# A helical minibinder against a Methylococcus geothermalis ANTAR domain

The binder covers a largely helical surface of an ANTAR domain-containing protein from Methylococcus geothermalis. Small and hydrophobic side chains line much of this surface, with glutamates along one side and an aspartate-bearing loop at one end. The binder, 92 residues long, lays two helices across it.

Target sequence: MRDANAVERMNGALQTAGMAARSVAAGLVLLRMNRSEDPGLTDDEYEAFCWGLEQSVMEVAEVLDMAMHMLRTQTEETAHDPAQR

Starting binder sequence: LEEARRRRRERRARIRALERRRERFGRTTDKRLRDLGRRVIRRARDDDDDDDDDDDDDRVARAELVYAIIKRARYLLRRIAQNVIDLLLALV

Predicted complex (target, then binder):
Amino acid sequence: MRDANAVERMNGALQTAGMAARSVAAGLVLLRMNRSEDPGLTDDEYEAFCWGLEQSVMEVAEVLDMAMHMLRTQTEETAHDPAQR
Amino acid sequence: LEEARRRRRERRARIRALERRRERFGRTTDKRLRDLGRRVIRRARDDDDDDDDDDDDDRVARAELVYAIIKRARYLLRRIAQNVIDLLLALV
Repeated sequence: MRDANAVERMNGALQTAGMAARSVAAGLVLLRMNRSEDPGLTDDEYEAFCWGLEQSVMEVAEVLDMAMHMLRTQTEETAHDPAQR
Repeated sequence: LEEARRRRRERRARIRALERRRERFGRTTDKRLRDLGRRVIRRARDDDDDDDDDDDDDRVARAELVYAIIKRARYLLRRIAQNVIDLLLALV
């Protein structure tokens, strides 16, 4: 993991994840406004949509957790065996 | 050298297992959200009596917008998760 292309691809992926997270937050604000100003959803429907977004966000968190763990472990292996540098 | 190859295979297997779990759970979640969206939109149309001509289009359009917003947000999130998985597989 030392070439500039790999670092640039990771940075781009992190930027995209941040933008998507902000887009979800904006969507949740729109859902709240729709629910409180002119209720078009029952309580159960609103909760089910929120659940679906929550599961989608948690999926990203789980994948990012695995990525951070594997990159940390790989970095420790490289530092332990300098010959691989 | 053999141990290093074994560790890489194990890491790849873990990533692919996560990918398979995501796919299975994602199909279930997609089905539930699709069924929910159909129900909300159908209810908005069923409340659209012939006597009510000014609010009916707004109600249906709003139900469709809510479902579309949820669908789009979920699509973006799942795309990001898959992009990270693909990057990990390329780096491992």

The first helix runs from the target's Glu77 past Met70 and Trp51 to Glu45, mixing hydrophobic contacts with arginine salt bridges. The second meets a more apolar strip that includes the target's Leu30, Ala20, Val60 and Val63.

All structures and effects here are computed predictions, and none has been confirmed by experiment. Each variant mutates the working design, meaning the best binder so far, and is compared with it. Because mutations come in groups, individual explanations are inferences.

## Leu36→Phe, Val66→Ile, Leu77→Ala

This variant is expected to be a much weaker binder, and it cannot be placed reliably on the target. In the starting design, Leu36 and Val66 both meet the target's Phe49, while Leu77 rests against its Val24, Ser56, Val57 and Val60. Enlarging the first two could crowd Phe49, and alanine probably leaves a hydrophobic hollow unfilled.

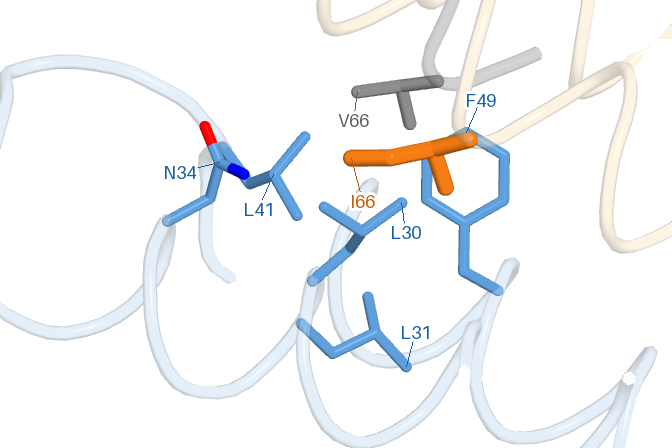
Val66→Ile near target Leu30, Leu31, Asn34 and Phe49, with the old side chain gray, the new one orange and target residues blue. Only one of the repeated predictions is pictured each time, with dashes for its possible hydrogen bonds; a bond that most other predictions lack is treated as absent in the text.

## Gly37→Ala, Ala63→Ile

The pair is expected to give a stronger binder and becomes the working design. Ala37, like the glycine, only grazes the target's Phe49, and Ile63 newly brushes its Gly40. Nearby, binder Arg62 gains a hydrogen bond to target Asn34, and binder Val66 trades target Phe49 for Leu30. The direct contacts explain little, although replacing glycine with alanine may steady the first helix.

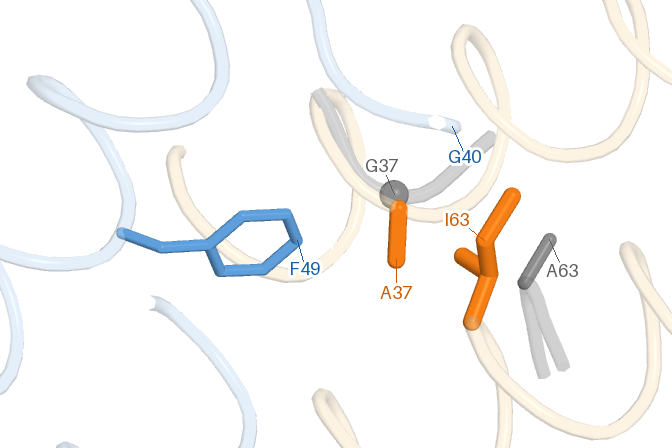
Gly37→Ala and Ala63→Ile beside target Gly40 and Phe49.

## Arg14→Asp, Leu77→Val, Leu88→His

A much weaker binder is expected, with no dependable bound arrangement. Previously, Arg14 lies against the target's Met70, Leu77 against its Ala20, Val57 and Val60, and Leu88 against its Ala67 and Leu71. Valine has less reach than leucine, while aspartate and histidine bring polar groups to apolar partners. Any of these could loosen the fit.

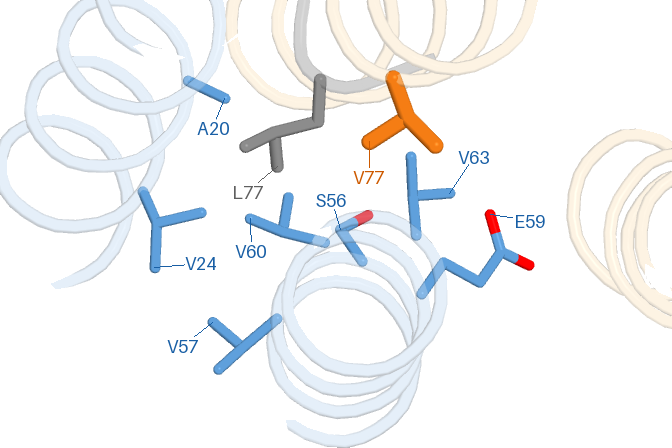
Leu77→Val among target Ala20, Val24, Ser56, Val57 and Val60.

## Arg11→Lys, Arg32→Gln, Val66→Pro

This combination is also expected to bind much more weakly. Lys11 preserves the salt bridge to the target's Glu77, and Gln32 still touches its Trp51. Pro66 keeps target Leu30 but loses Leu31. Proline cannot donate a backbone hydrogen bond, so distortion of the second helix is a plausible cause.

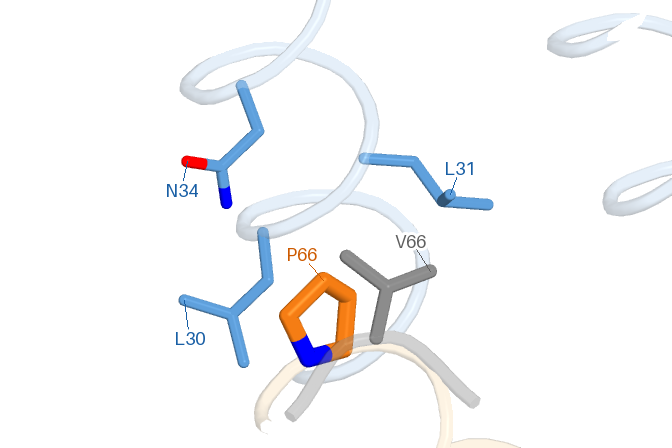
Val66→Pro next to target Leu30, Leu31 and Asn34.

## Arg22→Leu, Val40→Ser, Arg62→Asn

The prediction is a much weaker binder. Leu22 touches the target's Val63 but gives up salt bridges to Glu59 and Glu62. Ser40 hydrogen-bonds to target Glu45 while losing the valine's contact with Leu41. Asn62 retains a hydrogen bond to target Asn34 but cannot pair by charge with Asp38. The new contacts apparently do not repay the lost salt bridges and packing.

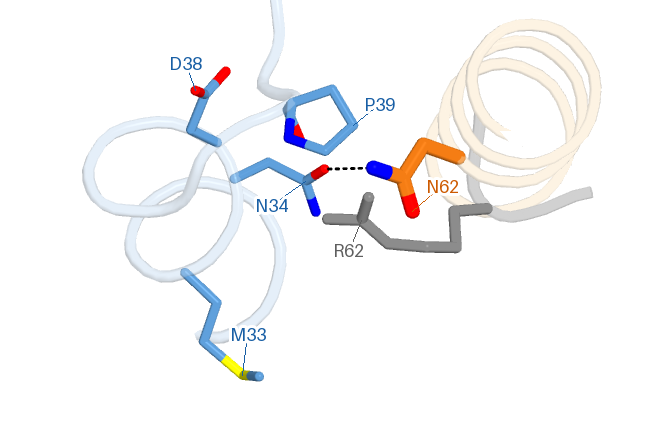
Arg62→Asn near target Asn34, Asp38 and Pro39.

## Arg11→Glu, Leu65→Glu, Arg78→Asn, Leu91→Ile

Together these are expected to make a weaker binder. Glu11 meets the target's Met70 in place of the salt bridge to Glu77, and Glu65 sets a charged side chain against its Leu30. Positions 78 and 91 remain marginal contacts. The shift toward negative charge probably suits this acidic surface poorly.

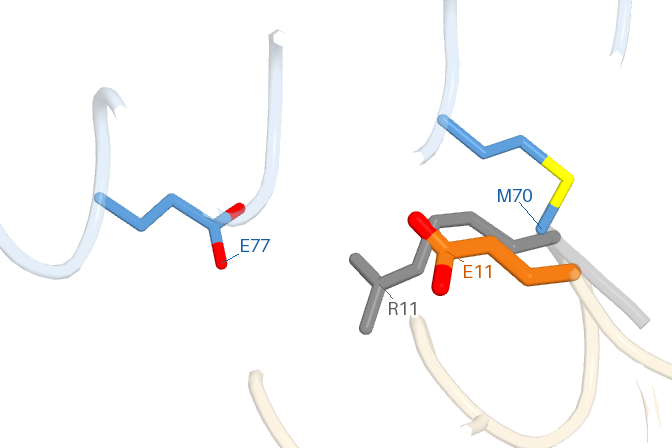
Arg11→Glu with target Met70 and Glu77.

## Glu2→Ser, Arg22→Leu, Val40→Ser, Ile80→Ala

This variant is expected to be a far weaker binder. Position 2 stays clear of the target. Leu22 again forfeits the salt bridges to target Glu59 and Glu62, and Ser40 again loses Leu41. Ala80 still meets the target's Thr16 and Ala17, but offers less hydrophobic surface than isoleucine. The repeated pair draws suspicion, though neither mutation is tested alone.

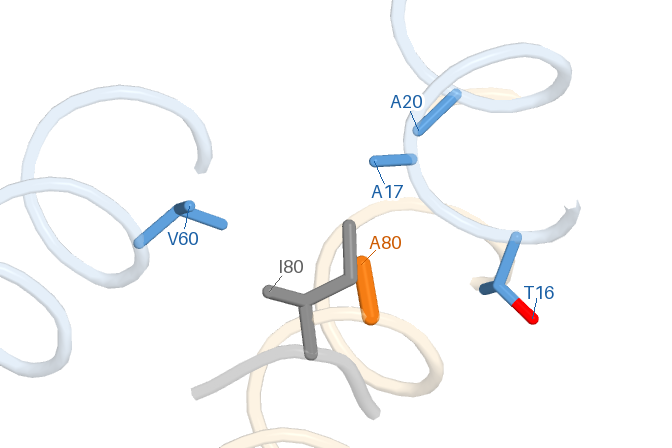
Ile80→Ala facing target Thr16, Ala17, Ala20 and Val60.

## Ala37→Val, Ile69→Tyr

Binding is expected to be much weaker. Val37 makes fuller contact with the target's Phe49, and Tyr69 keeps the isoleucine's partners, Ala26 and Leu30. However, binder Val40, Arg43 and Arg62 all lose contacts with the target loop spanning Asp38 to Leu41. The added bulk may shift the helices away from their earlier fit.

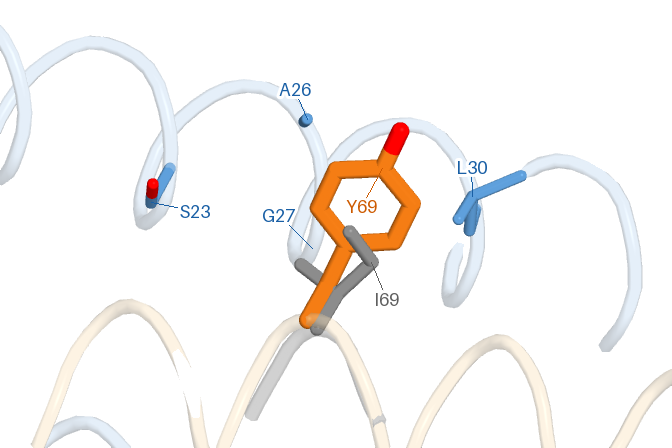
Ile69→Tyr against target Ser23, Ala26, Gly27 and Leu30.

## Gly26→Asp, Ala44→Val, Leu91→His

These mutations are expected to yield a stronger binder, and all are carried forward. Where Leu91 only skims the target, His91 lies against its Leu71 and hydrogen-bonds to Gln74. Val44 makes no lasting contact, and Asp26 sits near the like-charged target Glu59, which would normally be unfavorable. Binder Ile63 also gains contact with target Leu41. The histidine is an appealing explanation, but replacing another helical glycine could contribute.

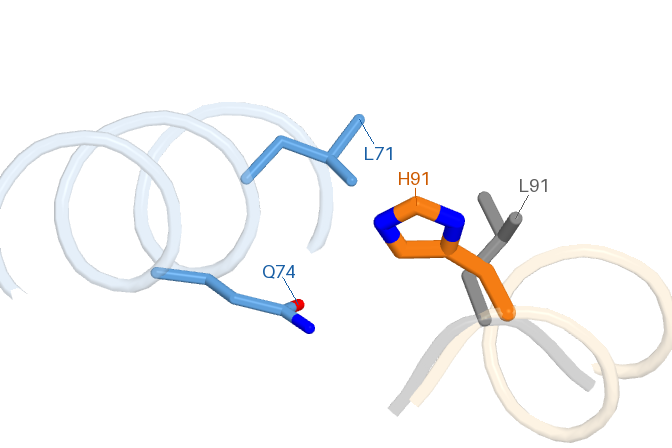
Leu91→His beside target Leu71 and Gln74.

## Ala4→Arg, Phe25→Lys, His91→Leu

Expected binding is about unchanged, so the working design stays. Arg4 reaches the backbone of the target's Gln84, while Lys25 abandons the phenylalanine's contacts with Trp51 and Gln55. Leu91 loses target Leu71 but has a backbone hydrogen bond to Gln74. Gains may offset losses, or Phe25 and His91 may matter less than their contacts suggest.

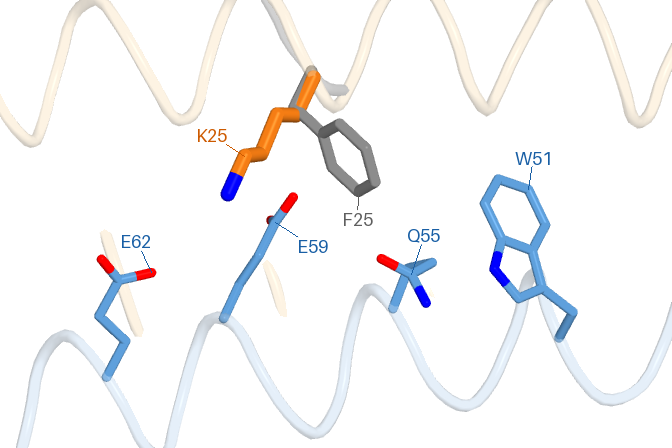
Phe25→Lys near target Trp51, Gln55, Glu59 and Glu62.

## Phe25→Lys, Val40→Ser, Arg59→Ala, Leu76→Ile

Here a weaker binder is expected. Lys25 turns to the target's Glu59, Ser40 loses its Leu41, and Ala59 no longer reaches its Pro39. Ile76 keeps target Ala20 but exchanges Met19 for Val24. Binder Leu65 and Val66 also leave target Leu30. Since Lys25 has already appeared without a net penalty, the other mutations are likelier causes.

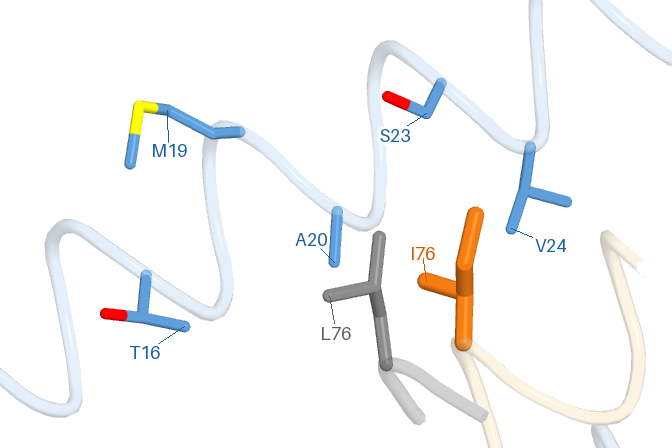
Leu76→Ile near target Met19, Ala20, Ser23 and Val24.

## Ala4→Arg, Arg14→Glu, Leu76→Phe, Ala90→Glu

This set is expected to be a stronger binder and becomes the working design. Arg4 and Glu90 replace noncontacting alanines and form salt bridges with the target's Asp81 and Arg9, respectively. Binder Arg7 regains its bridge to target Glu77. Phe76 presents a broader face to the target's Met19 and Ala20. Glu14 keeps contact with target Met70, so negative charge alone is unlikely to explain the earlier Asp14 variant. Peripheral charge pairing and fuller packing may both help.

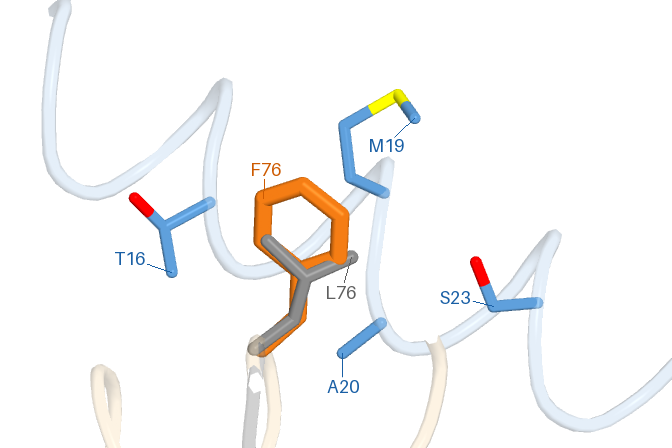
Leu76→Phe against target Thr16, Met19, Ala20 and Ser23.

## Arg22→Leu, Leu65→Arg, Phe76→Ile, His91→Leu

The result is expected to be a much weaker binder. Leu22 loses the salt bridge to the target's Glu59, and Arg65 only grazes its Leu30. Ile76 loses target Met19, while Leu91 loses Leu71. That last reversal has been tolerated in another combination, which points more toward the other three.

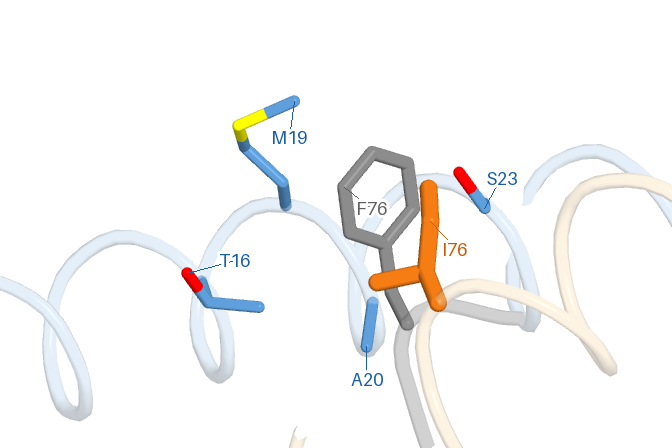
Phe76→Ile near target Met19, Ala20 and Ser23.

## Arg4→Lys, Phe25→Asn, Ile63→Met, Leu65→Val

This variant is expected to be a comparable binder and is not adopted. Lys4 loses the bridge to the target's Asp81, Asn25 leaves its Trp51 and Gln55, and Val65 retreats from its Leu30. Met63 keeps target Leu41 and adds Asn34, which may compensate. Again, Phe25 appears replaceable.

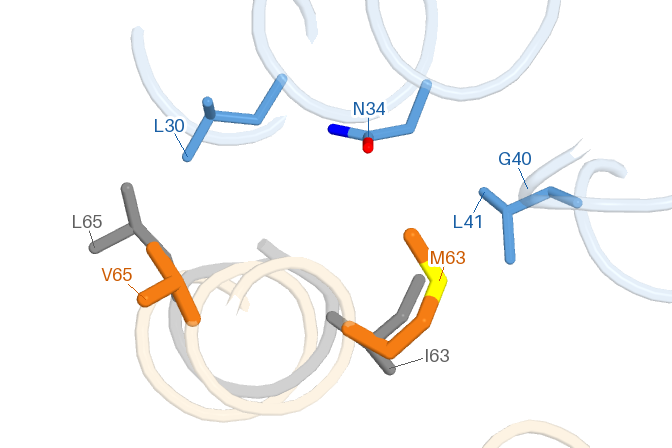
Ile63→Met and Leu65→Val with target Leu30, Asn34, Gly40 and Leu41.

## Arg7→Asn, Arg43→Asp, Leu65→Thr

A far weaker binder is expected. Asn7 loses the salt bridge to the target's Glu77. Asp43 loses both the bridge to target Glu45 and the hydrogen bond to the Gly40 backbone, although binder Arg59 takes over these partners. Thr65 makes little contact with target Leu30, but the same holds for the tolerated Val65, so the lost arginines seem the likelier cause.

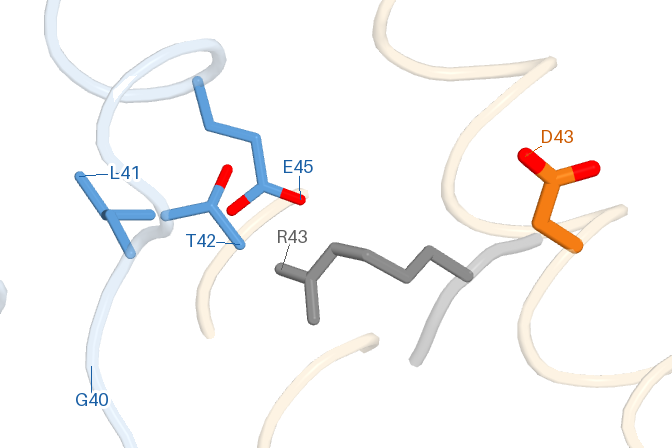
Arg43→Asp near target Gly40, Leu41, Thr42 and Glu45.

## Leu33→Tyr, Phe76→Asn

The pair is expected to make a weaker binder. Tyr33 keeps the leucine's contacts with the target's Phe49 and Gly52 and adds hydrogen bonds to the backbone of Phe49 and Leu53. Asn76 stays against target Met19 and Ala20 and hydrogen-bonds to Ser23. These bonds may not repay the cost of removing polar groups from water, and binder Ile15, Thr29 and Val66 each lose a packing contact.

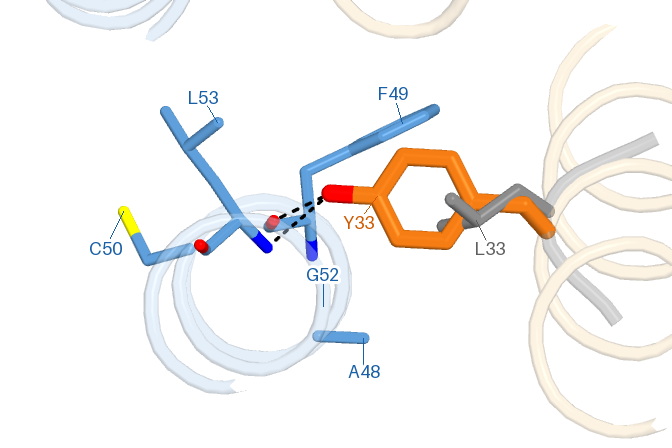
Leu33→Tyr beside target Phe49, Gly52 and Leu53.

## Arg22→Ala, Arg32→Glu, Ala73→Leu, Phe76→Ile

This variant is expected to bind far more weakly, and its position on the target is too uncertain to assign contacts. It removes the arginines that meet the target's Glu59 and Trp51, along with the ring against Met19. Ala73 sits close to target Ser23 and Val24, where leucine may not fit.

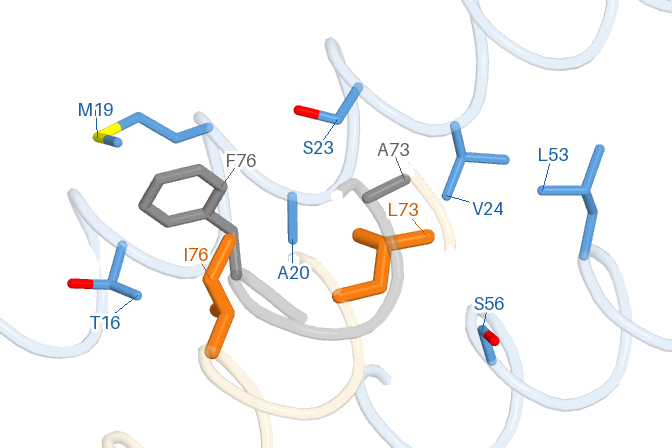
Ala73→Leu and Phe76→Ile near target Met19, Ala20, Ser23 and Val24.

## Phe25→Leu, Leu36→Met, Arg72→Ala, Ala73→Gln

The expectation is a much weaker binder. Leu25 leaves the target's Trp51 and Gln55, Met36 retains its Glu45, Ala48 and Phe49, and Ala72 gives up only a glancing contact with Ser23. Gln73 replaces alanine's close fit against target Ser23 and Val24 with loose contacts, while binder Leu65 and Ile69 lose target Leu30 and Ala26, respectively. Crowding at position 73 would fit both substitutions tried there.

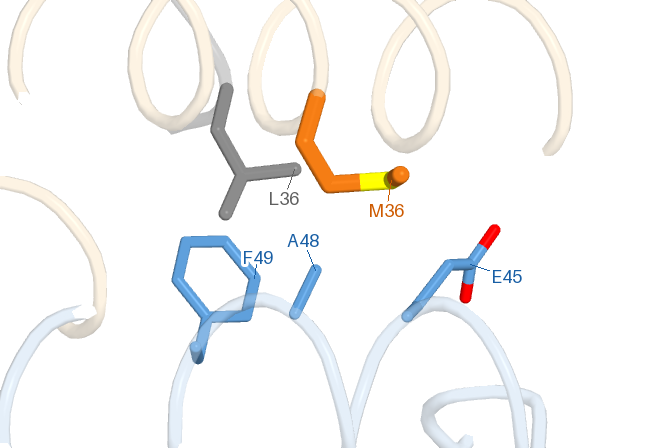
Leu36→Met against target Glu45, Ala48 and Phe49.

## Leu18→Met, Arg21→Lys, Ala37→Val, Arg59→Ile

These changes are expected to give a weaker binder. Met18 preserves contact with the target's Glu62, Val63 and Met66, but Lys21 does not sustain the bridge to Glu62. Ile59 trades a bridge to target Asp38 for contact with Pro39, and Val37 again presses against Phe49. Lost charge pairs and extra bulk could both contribute.

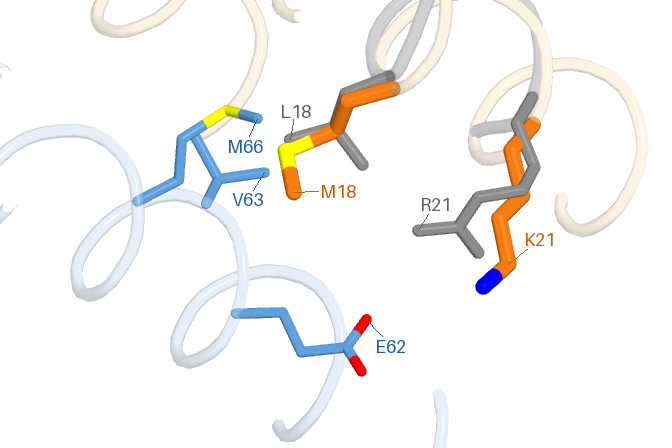
Leu18→Met and Arg21→Lys with target Glu62, Val63 and Met66.

## The resulting design and what the target wants

The best design overall carries Ala4→Arg, Arg14→Glu, Gly26→Asp, Gly37→Ala, Ala44→Val, Ala63→Ile, Leu76→Phe, Ala90→Glu and Leu91→His. It is expected to be a much stronger binder than the starting design, and its interface is predicted with confidence.

Final binder sequence: LEERRRRRRERRAEIRALERRRERFDRTTDKRLRDLARRVIRRVRDDDDDDDDDDDDDRVARIELVYAIIKRARYFLRRIAQNVIDLLLEHV

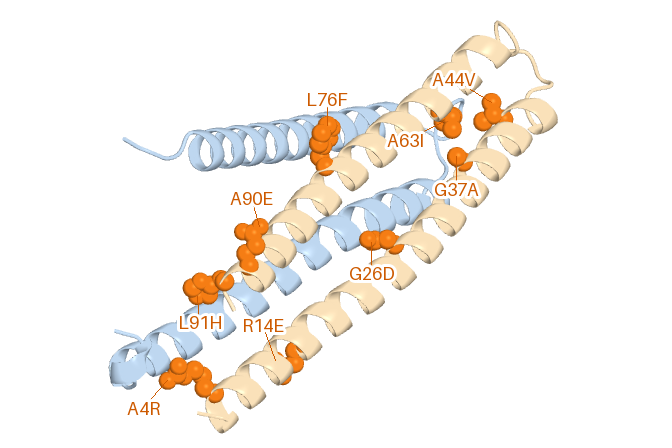
The whole final complex, with the target pale blue, the binder pale orange and the side chains that differ from the start as orange spheres.

The predictions favor a hydrophobic center of well-fitted side chains. Binder Leu77 covers the target's Ala20, Val24, Val57 and Val60, with Phe76 against Met19 and Ile80 against Thr16 and Ala17. Binder Val66 and Ile69 meet target Leu30, Leu33 and Leu36 meet Phe49, and Val40 and Ile63 meet Leu41. Alanine appears to suit binder positions 37 and 73, while positions 25 and 91 seem more forgiving.

Around that center, the predictions favor complementary charges. Binder Arg7 and Arg11 pair with target Glu77, Arg21 with Glu62, Arg22 with Glu59, Arg43 with Glu45 and Arg59 with Asp38. At the edge, binder Arg4 pairs with target Asp81 and Glu90 with target Arg9.

With the caution that no mutation is tested alone, the predictions argue against removing the central arginines, shortening Leu77, enlarging Ala37 or Ala73, placing proline in the second helix, or trading hydrophobic packing at binder positions 33, 40 and 76 for hydrogen bonds.